The helices and loop that form this site on a DUF86 domain-containing protein from Glycomyces mix methionines, alanines and a proline with charged side chains. A binder, here a nanobody, has to cover the greasy surface while finding partners for any polar groups it shuts away from water. All structures and outcomes below come from a model: they are plausible predictions, untested by experiment.

Target sequence: MSETQGTQAIIAKRLQLMGKLLDRLESIAPDDLEHRDPDDIVRLAVERIVTQVVDIAVSINQHLAAEHLGRAAQNYRESFELVVETGAISSDMAANLGPSTGMRNVLIHEYLETDTGMLAAAVPMAITGYRDYIRSVARFVS

Starting nanobody: EVQLVESGGGLVQAGGSLRLSCVASGITDDLVWMAWYRQPPGNERDWVATIFGDSIKYADSVKGRFTVSRDNAKNTLYLQMNSLEPEDTATYYCWDPDREIWGQGTLVTVSS

Folding the sequences together gives this model.
Amino acid sequence: MSETQGTQAIIAKRLQLMGKLLDRLESIAPDDLEHRDPDDIVRLAVERIVTQVVDIAVSINQHLAAEHLGRAAQNYRESFELVVETGAISSDMAANLGPSTGMRNVLIHEYLETDTGMLAAAVPMAITGYRDYIRSVARFVS
Amino acid sequence: EVQLVESGGGLVQAGGSLRLSCVASGITDDLVWMAWYRQPPGNERDWVATIFGDSIKYADSVKGRFTVSRDNAKNTLYLQMNSLEPEDTATYYCWDPDREIWGQGTLVTVSS
Repeated sequence: MSETQGTQAIIAKRLQLMGKLLDRLESIAPDDLEHRDPDDIVRLAVERIVTQVVDIAVSINQHLAAEHLGRAAQNYRESFELVVETGAISSDMAANLGPSTGMRNVLIHEYLETDTGMLAAAVPMAITGYRDYIRSVARFVS
Repeated sequence: EVQLVESGGGLVQAGGSLRLSCVASGITDDLVWMAWYRQPPGNERDWVATIFGDSIKYADSVKGRFTVSRDNAKNTLYLQMNSLEPEDTATYYCWDPDREIWGQGTLVTVSS
């Protein structure tokens, strides 16, 4: 299998998983997310899905950066900067999605300094923004 | 070094309006994810509003009276406060959750 075909298969599989997670996020996210306690089961599910979407996107960014630039990002935010250099996504898209890596870090650290409105404000942005990311990357690798 | 500086606080009568500004220095990126909090005298900090991209969420107590906006060219976040009530008296802070940076605060006093 050529490197190009192997990359396309890996990327396509990850994009499909992202799409499924975003569909699930859209179907379960409640309108009152900012009013839910931190240990609410639905809120925890939303947090987990958002974290997974960011992790998959960073994994794709790293794969593309390695293949096209011969480079690896040292952190999640840098991975979005590098993937712009490949041409897979625009600089505007990276600017909008980059802060979701900060949100992911807050969620995984399990400490109390969380912005109360964070998830409620971020969920609609993540769904729209990561669907755009999927389309852009799919176009790039096809 | 990233710093947040609030301004625009002061004394205002009930029913009045104020516009607070939060200027971010040392930031080269747009202000995509930012929040406003307030601390009433003798109380804990309360969430006021969060902006994340084009999405804005408000605490129920300020919904319809306060409006968040930003000017990325000026690295400035705004809080327009209308129909102020004495219960809005507090020190107002902007918060950058991504960088975990608070501003120094600006005091708003609403007299009855």

Residues are numbered sequentially along each chain, without an antibody numbering scheme.

## Round 1: K57Q

The nanobody's K57, in CDR2, lies against target A120 and A121. Changing it to glutamine is expected to hurt badly. The model cannot place the variant with confidence. Lysine's long aliphatic stem may suit these alanines better than a shorter, neutral amide.

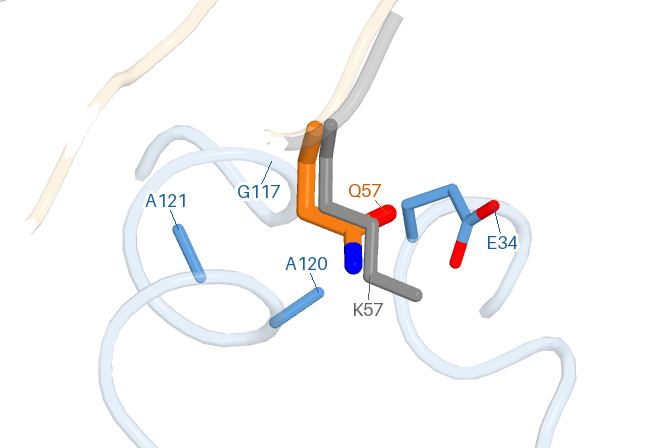
K57Q near target A120 and A121, with the old side chain gray, the new one orange and target residues blue. In every panel, a dashed line is a polar contact in that particular model; only those that persist from model to model count as bonds in the text.

## Round 2: F52W

Tryptophan replaces F52, a CDR2 residue touching target P99, M103, A121, A122 and M125. The variant is inferior by the score, so the starting design remains the running best. W52 reaches S100 and hydrogen bonds to the target's N96 backbone but leaves A121, suggesting that the larger ring sits differently here.

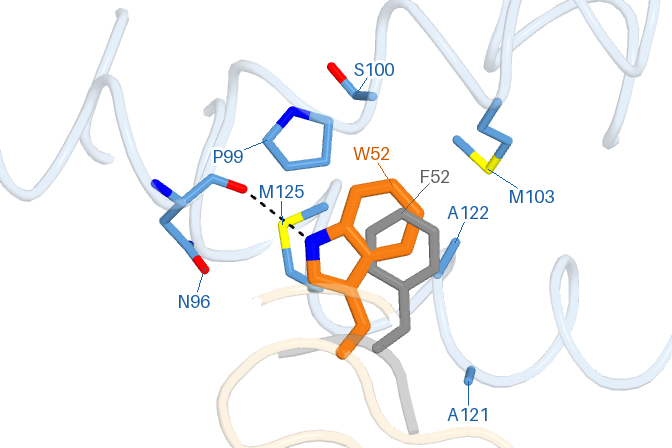
F52W among target N96, P99, S100, M103, A121, A122 and M125.

## Round 3: W33F

In CDR1, W33 covers target G102, M103 and M118 and hydrogen bonds to D115. Phenylalanine here is far inferior by the score. No reliable pose emerges, but the smaller ring lacks the indole NH, the likely donor to D115.

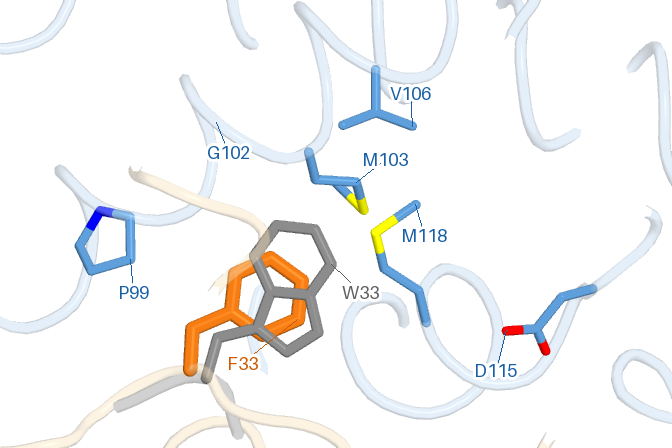
W33F beside target G102, M103, D115 and M118.

## Round 4: E100Q

E100, in CDR3, has no stable contact with the target. Mutating it to glutamine is expected to help, and the variant becomes the running best. Q100 rests on target L112 and E113 and hydrogen bonds to the E113 backbone, while the nanobody's W102 also bonds to E113. Removing a negative charge probably lets CDR3 approach this acidic loop.

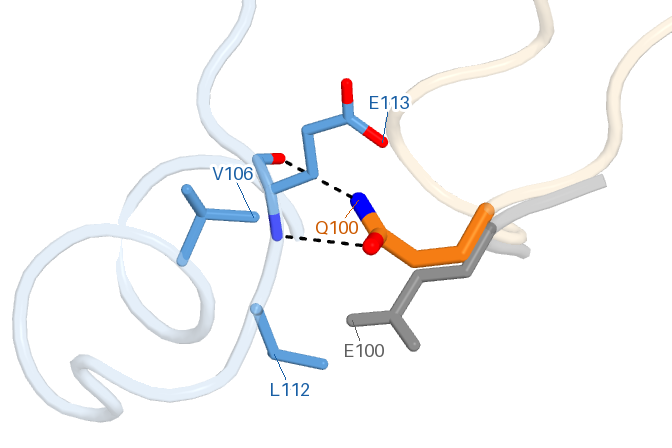
E100Q with target V106, L112 and E113.

## Round 5: G53W

G53, in CDR2, only grazes target M125. Tryptophan is expected to hurt severely, and the mutation is dropped. The predicted placement is too uncertain to show why, though the turn may need glycine's small size or backbone freedom.

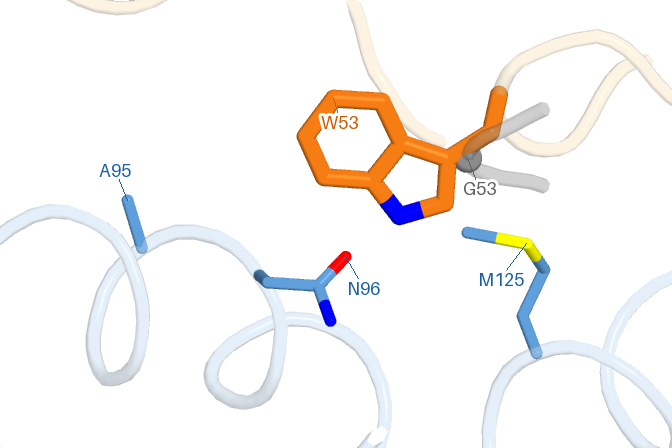
G53W near target A95, N96 and M125.

## Round 6: D29R

D29, in CDR1, pairs with target R77 in the starting design but has no lasting partner in the running best. With arginine the design is superior by the score, and the mutation is carried forward alongside E100Q. R29 forms a salt bridge with target E81, and the nanobody's W33 and F52 pick up V106 and M103, respectively. Replacing an acid near E81 may be part of the benefit.

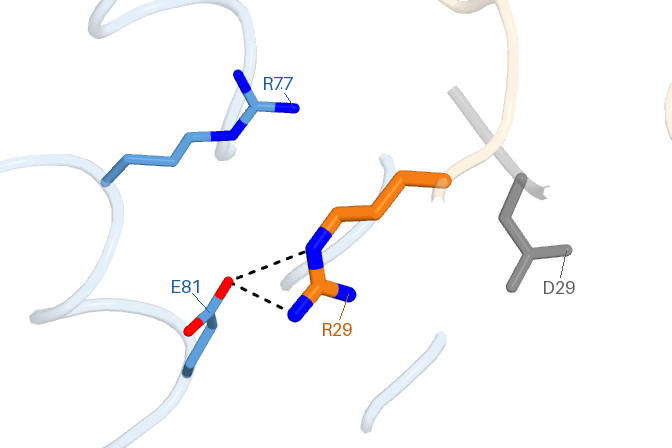
D29R beside target R77 and E81.

## Round 7: R29Y

Tyrosine replaces R29, which is paired with target E81. The score is essentially unchanged, and the running best keeps arginine. Y29 makes no persistent contact, so the salt bridge looks dispensable. Losing the aspartate may matter more than gaining the positive charge.

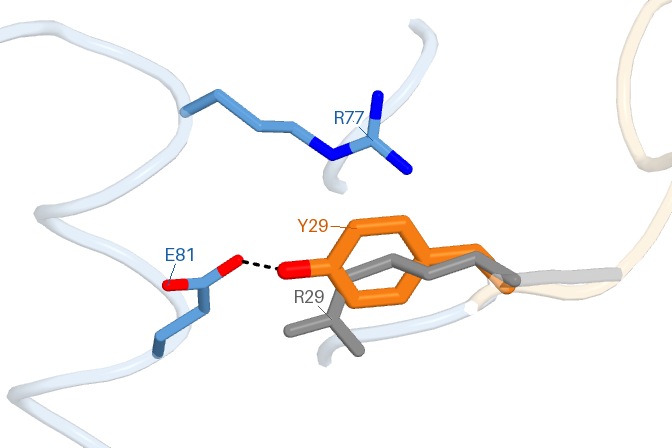
R29Y with target R77 and E81.

## Round 8: F52L

F52, spanning target P99, M103, A121, A122 and M125, is mutated to leucine. This is expected to hurt, and phenylalanine stays. L52 keeps P99, A122 and M125 but misses M103 and A121, so it is probably too small for the patch.

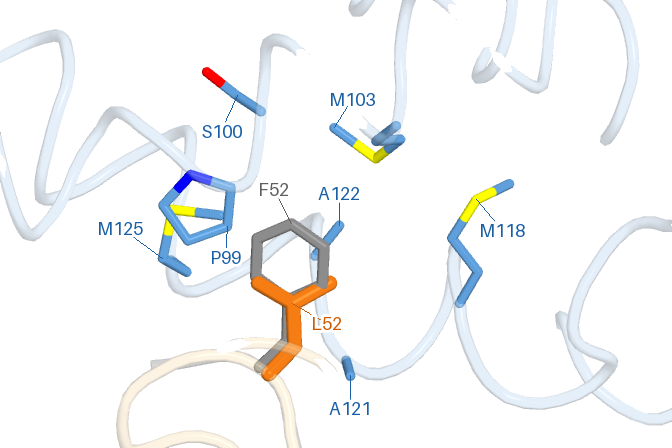
F52L among target P99, M103, A121, A122 and M125.

## Round 9: T50M

T50, in CDR2, hydrogen bonds to target D115 and touches G117 and A121. A methionine in its place is far inferior by the score. M50 reaches target M118 but loses D115, as does the nanobody's W33. The added nonpolar contact apparently cannot pay for depriving the aspartate of its donors.

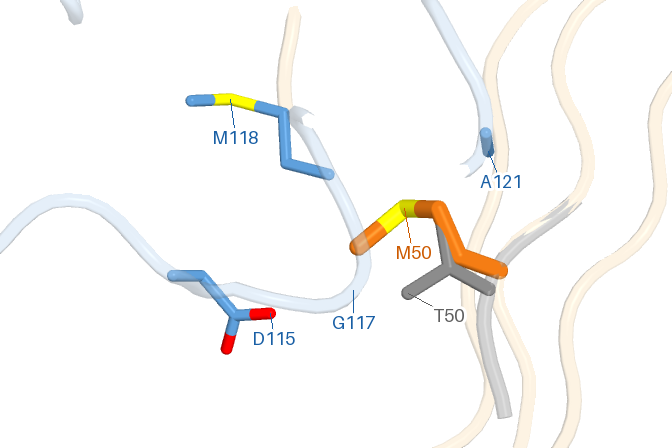
T50M near target D115, G117, M118 and A121.

## Round 10: T50V

Valine keeps the shape of T50 but removes the hydroxyl that bonds to target D115. It is expected to hurt greatly, and threonine is retained. V50 touches G117, M118 and A121, and W33 again lets go of D115. With size nearly constant, the missing hydroxyl is the likely cause.

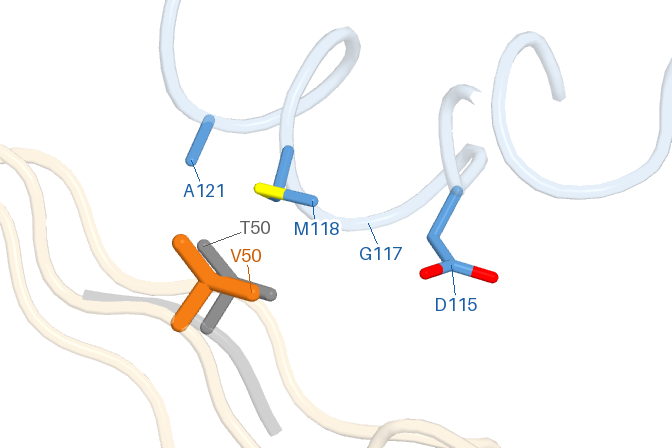
T50V beside target D115, G117, M118 and A121.

## Round 11: F52W

F52 still contacts target P99, M103, A121, A122 and M125, and tryptophan is now tried with R29 and Q100 present. The result is superior by the score and becomes the running best. W52 keeps all five contacts and adds S100, while the nanobody's S55 reaches M125. Unlike in round 2, the ring holds A121 and makes no bond to N96. The earlier mutations may allow a better fit, though neither can be credited alone.

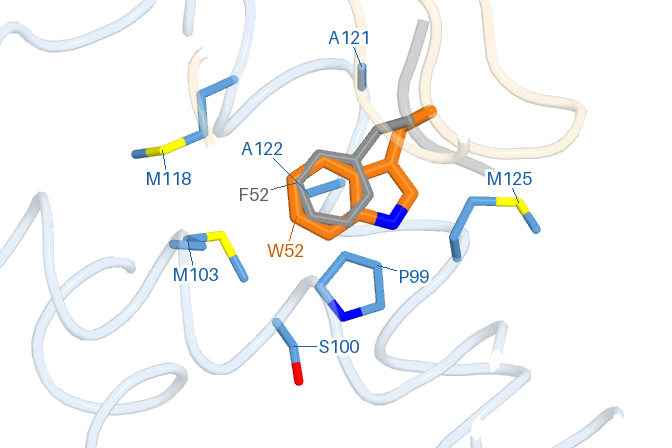
F52W with target P99, S100, M103, A121, A122 and M125.

## Round 12: K57Y

K57, resting on target A120 and A121, becomes tyrosine. By the score this is much inferior to the running best. Y57 trades A120 for P124, and the nanobody's W33 loses G102 and D115. As with glutamine, lysine's flexible stem or its charge seems hard to replace.

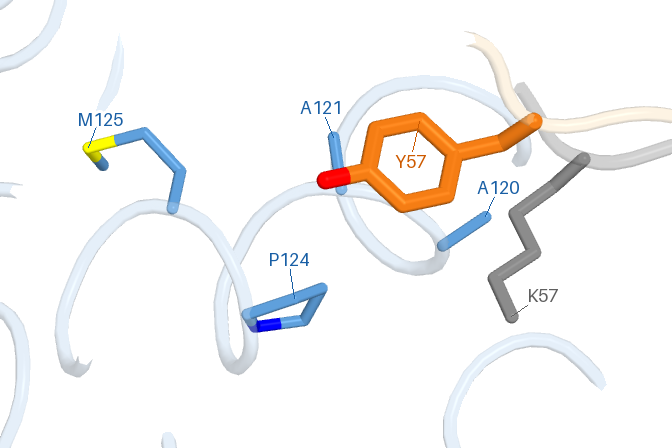
K57Y near target A120, A121 and P124.

## Round 13: P97S

P97, in CDR3, sits against target D115. Serine is expected to hurt considerably. S97 finds no regular partner, and the hydrogen bonds from the nanobody's W33 to D115 and Y37 to the T116 backbone disappear. Proline's rigid ring probably helps shape CDR3 around the target loop.

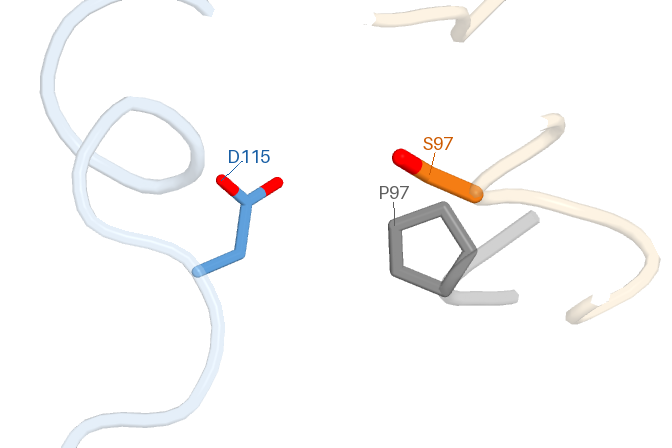
P97S beside target D115.

## Round 14: T50V

With W52 in place, valine is tried again at T50, which bonds to target D115 and touches G117 and A121. The variant is far inferior by the score. As in round 10, both V50 and W33 lack contact with D115, which suggests that the hydroxyl is needed in either background.

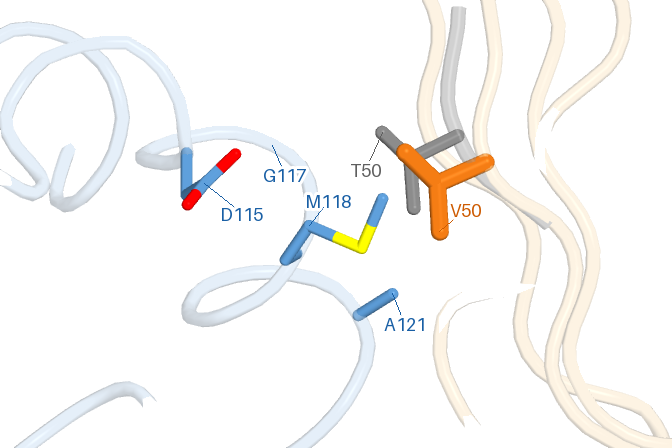
T50V with target D115, G117, M118 and A121.

## Round 15: R29G

R29 now lies against the like-charged target R77 as well as pairing with E81. Mutation to glycine is expected to hurt a great deal. G29 has no stable contact, and the bonds from W33 to target D115 and Y37 to T116 are lost. Since tyrosine was tolerated in an earlier background, the salt bridge is an unlikely sole explanation; glycine may make CDR1 too flexible.

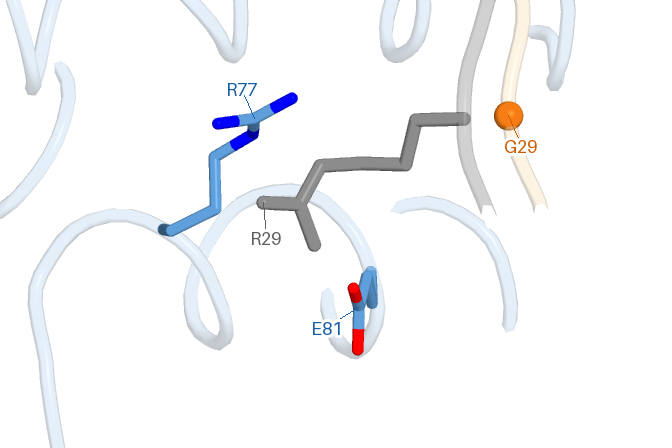
R29G near target R77 and E81.

## Round 16: W33I

Isoleucine replaces W33, which covers target G102, M103 and M118 and bonds to D115. The score rates it far inferior. I33 touches only P99 and M118, the nanobody shifts on the target, and T50 loses its own bond to D115. Both replacements at position 33 suggest a need for a broad ring that carries a donor.

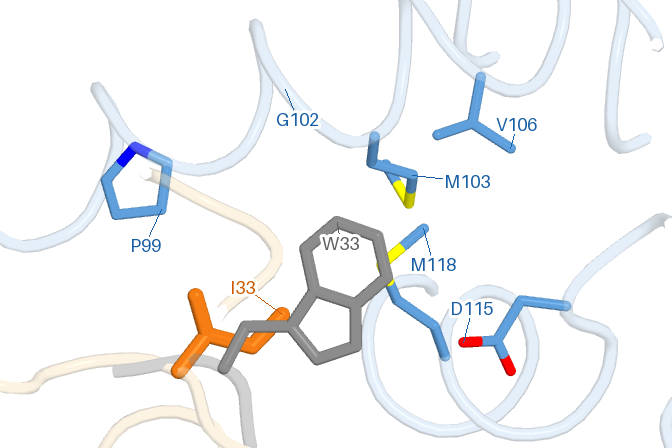
W33I among target P99, G102, M103, D115 and M118.

## Round 17: D54F

D54, in CDR2, just brushes target M125. Phenylalanine is expected to hurt substantially. F54 settles on no target residue, yet the bonds from W33 to target D115 and Y37 to T116 vanish. Local contacts do not explain this, although aspartate may stabilize the CDR2 turn.

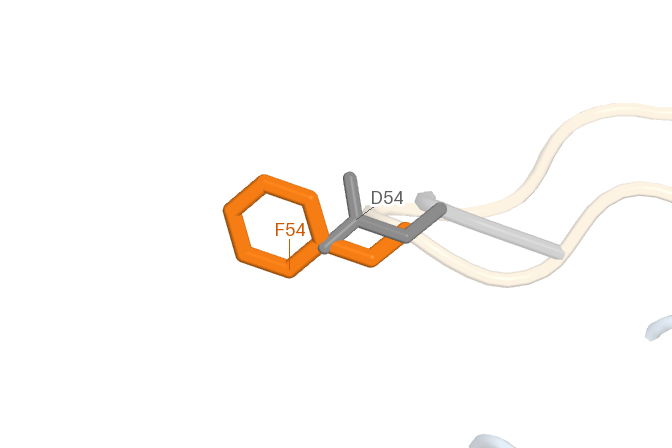
D54F, with no target residue close enough to be drawn.

## Round 18: P97E

P97, which contacts target D115, is changed to glutamate. The variant is far inferior by the score and is discarded. The model finds no dependable binding arrangement. Losing proline probably loosens CDR3, as inferred for serine, and the new acid may also be repelled by target E113 and D115.

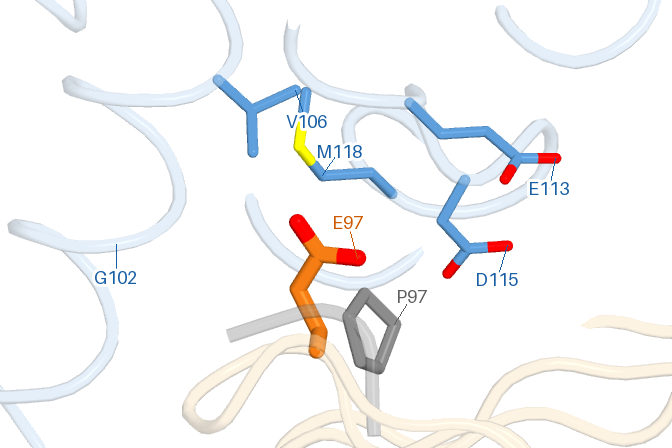
P97E laid onto the earlier design's pose, near target V106, E113, D115 and M118.

## What the target wants

The overall best is the round 11 design, carrying D29R, F52W and E100Q. It is far superior to the start by the score, and its interface is predicted with confidence.

Final nanobody: EVQLVESGGGLVQAGGSLRLSCVASGITRDLVWMAWYRQPPGNERDWVATIWGDSIKYADSVKGRFTVSRDNAKNTLYLQMNSLEPEDTATYYCWDPDRQIWGQGTLVTVSS

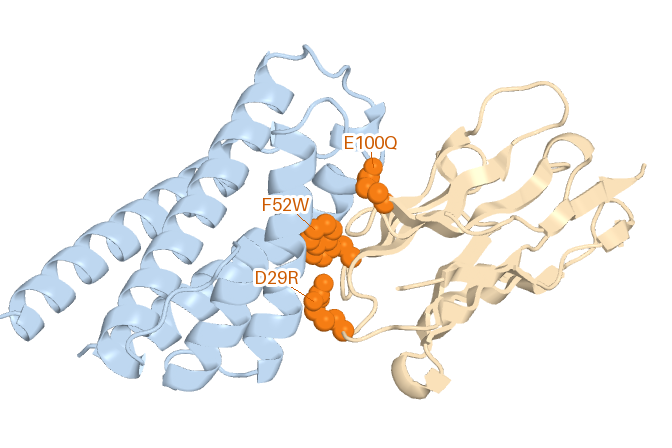
The final complex, with the target pale blue, the nanobody pale orange and side chains that differ from the start as orange spheres.

Above all, the predictions favor surrounding target D115 with hydrogen bond donors. The nanobody's W33, T50 and framework Y37 supply them in the final design, with P97 and W95 packed alongside. Many of the poorest variants lose the bond from W33 to D115, even when the mutation lies elsewhere.

The target's nonpolar patch around P99, M103, A121, A122 and M125 favors a large aromatic at nanobody position 52, with tryptophan ahead only once R29 and Q100 are present. Lysine is preferred at 57, over target A120 and A121, and neutral glutamine at 100, beside target E113. Position 29 favors arginine and also accepted tyrosine before W52 was added.

The predictions argue against acids at nanobody positions 29, 97 and 100, glycine at 29, and serine in place of P97. They also disfavor nonpolar replacements for T50, smaller side chains at 33, leucine at 52, and bulky aromatics at 53, 54 and 57.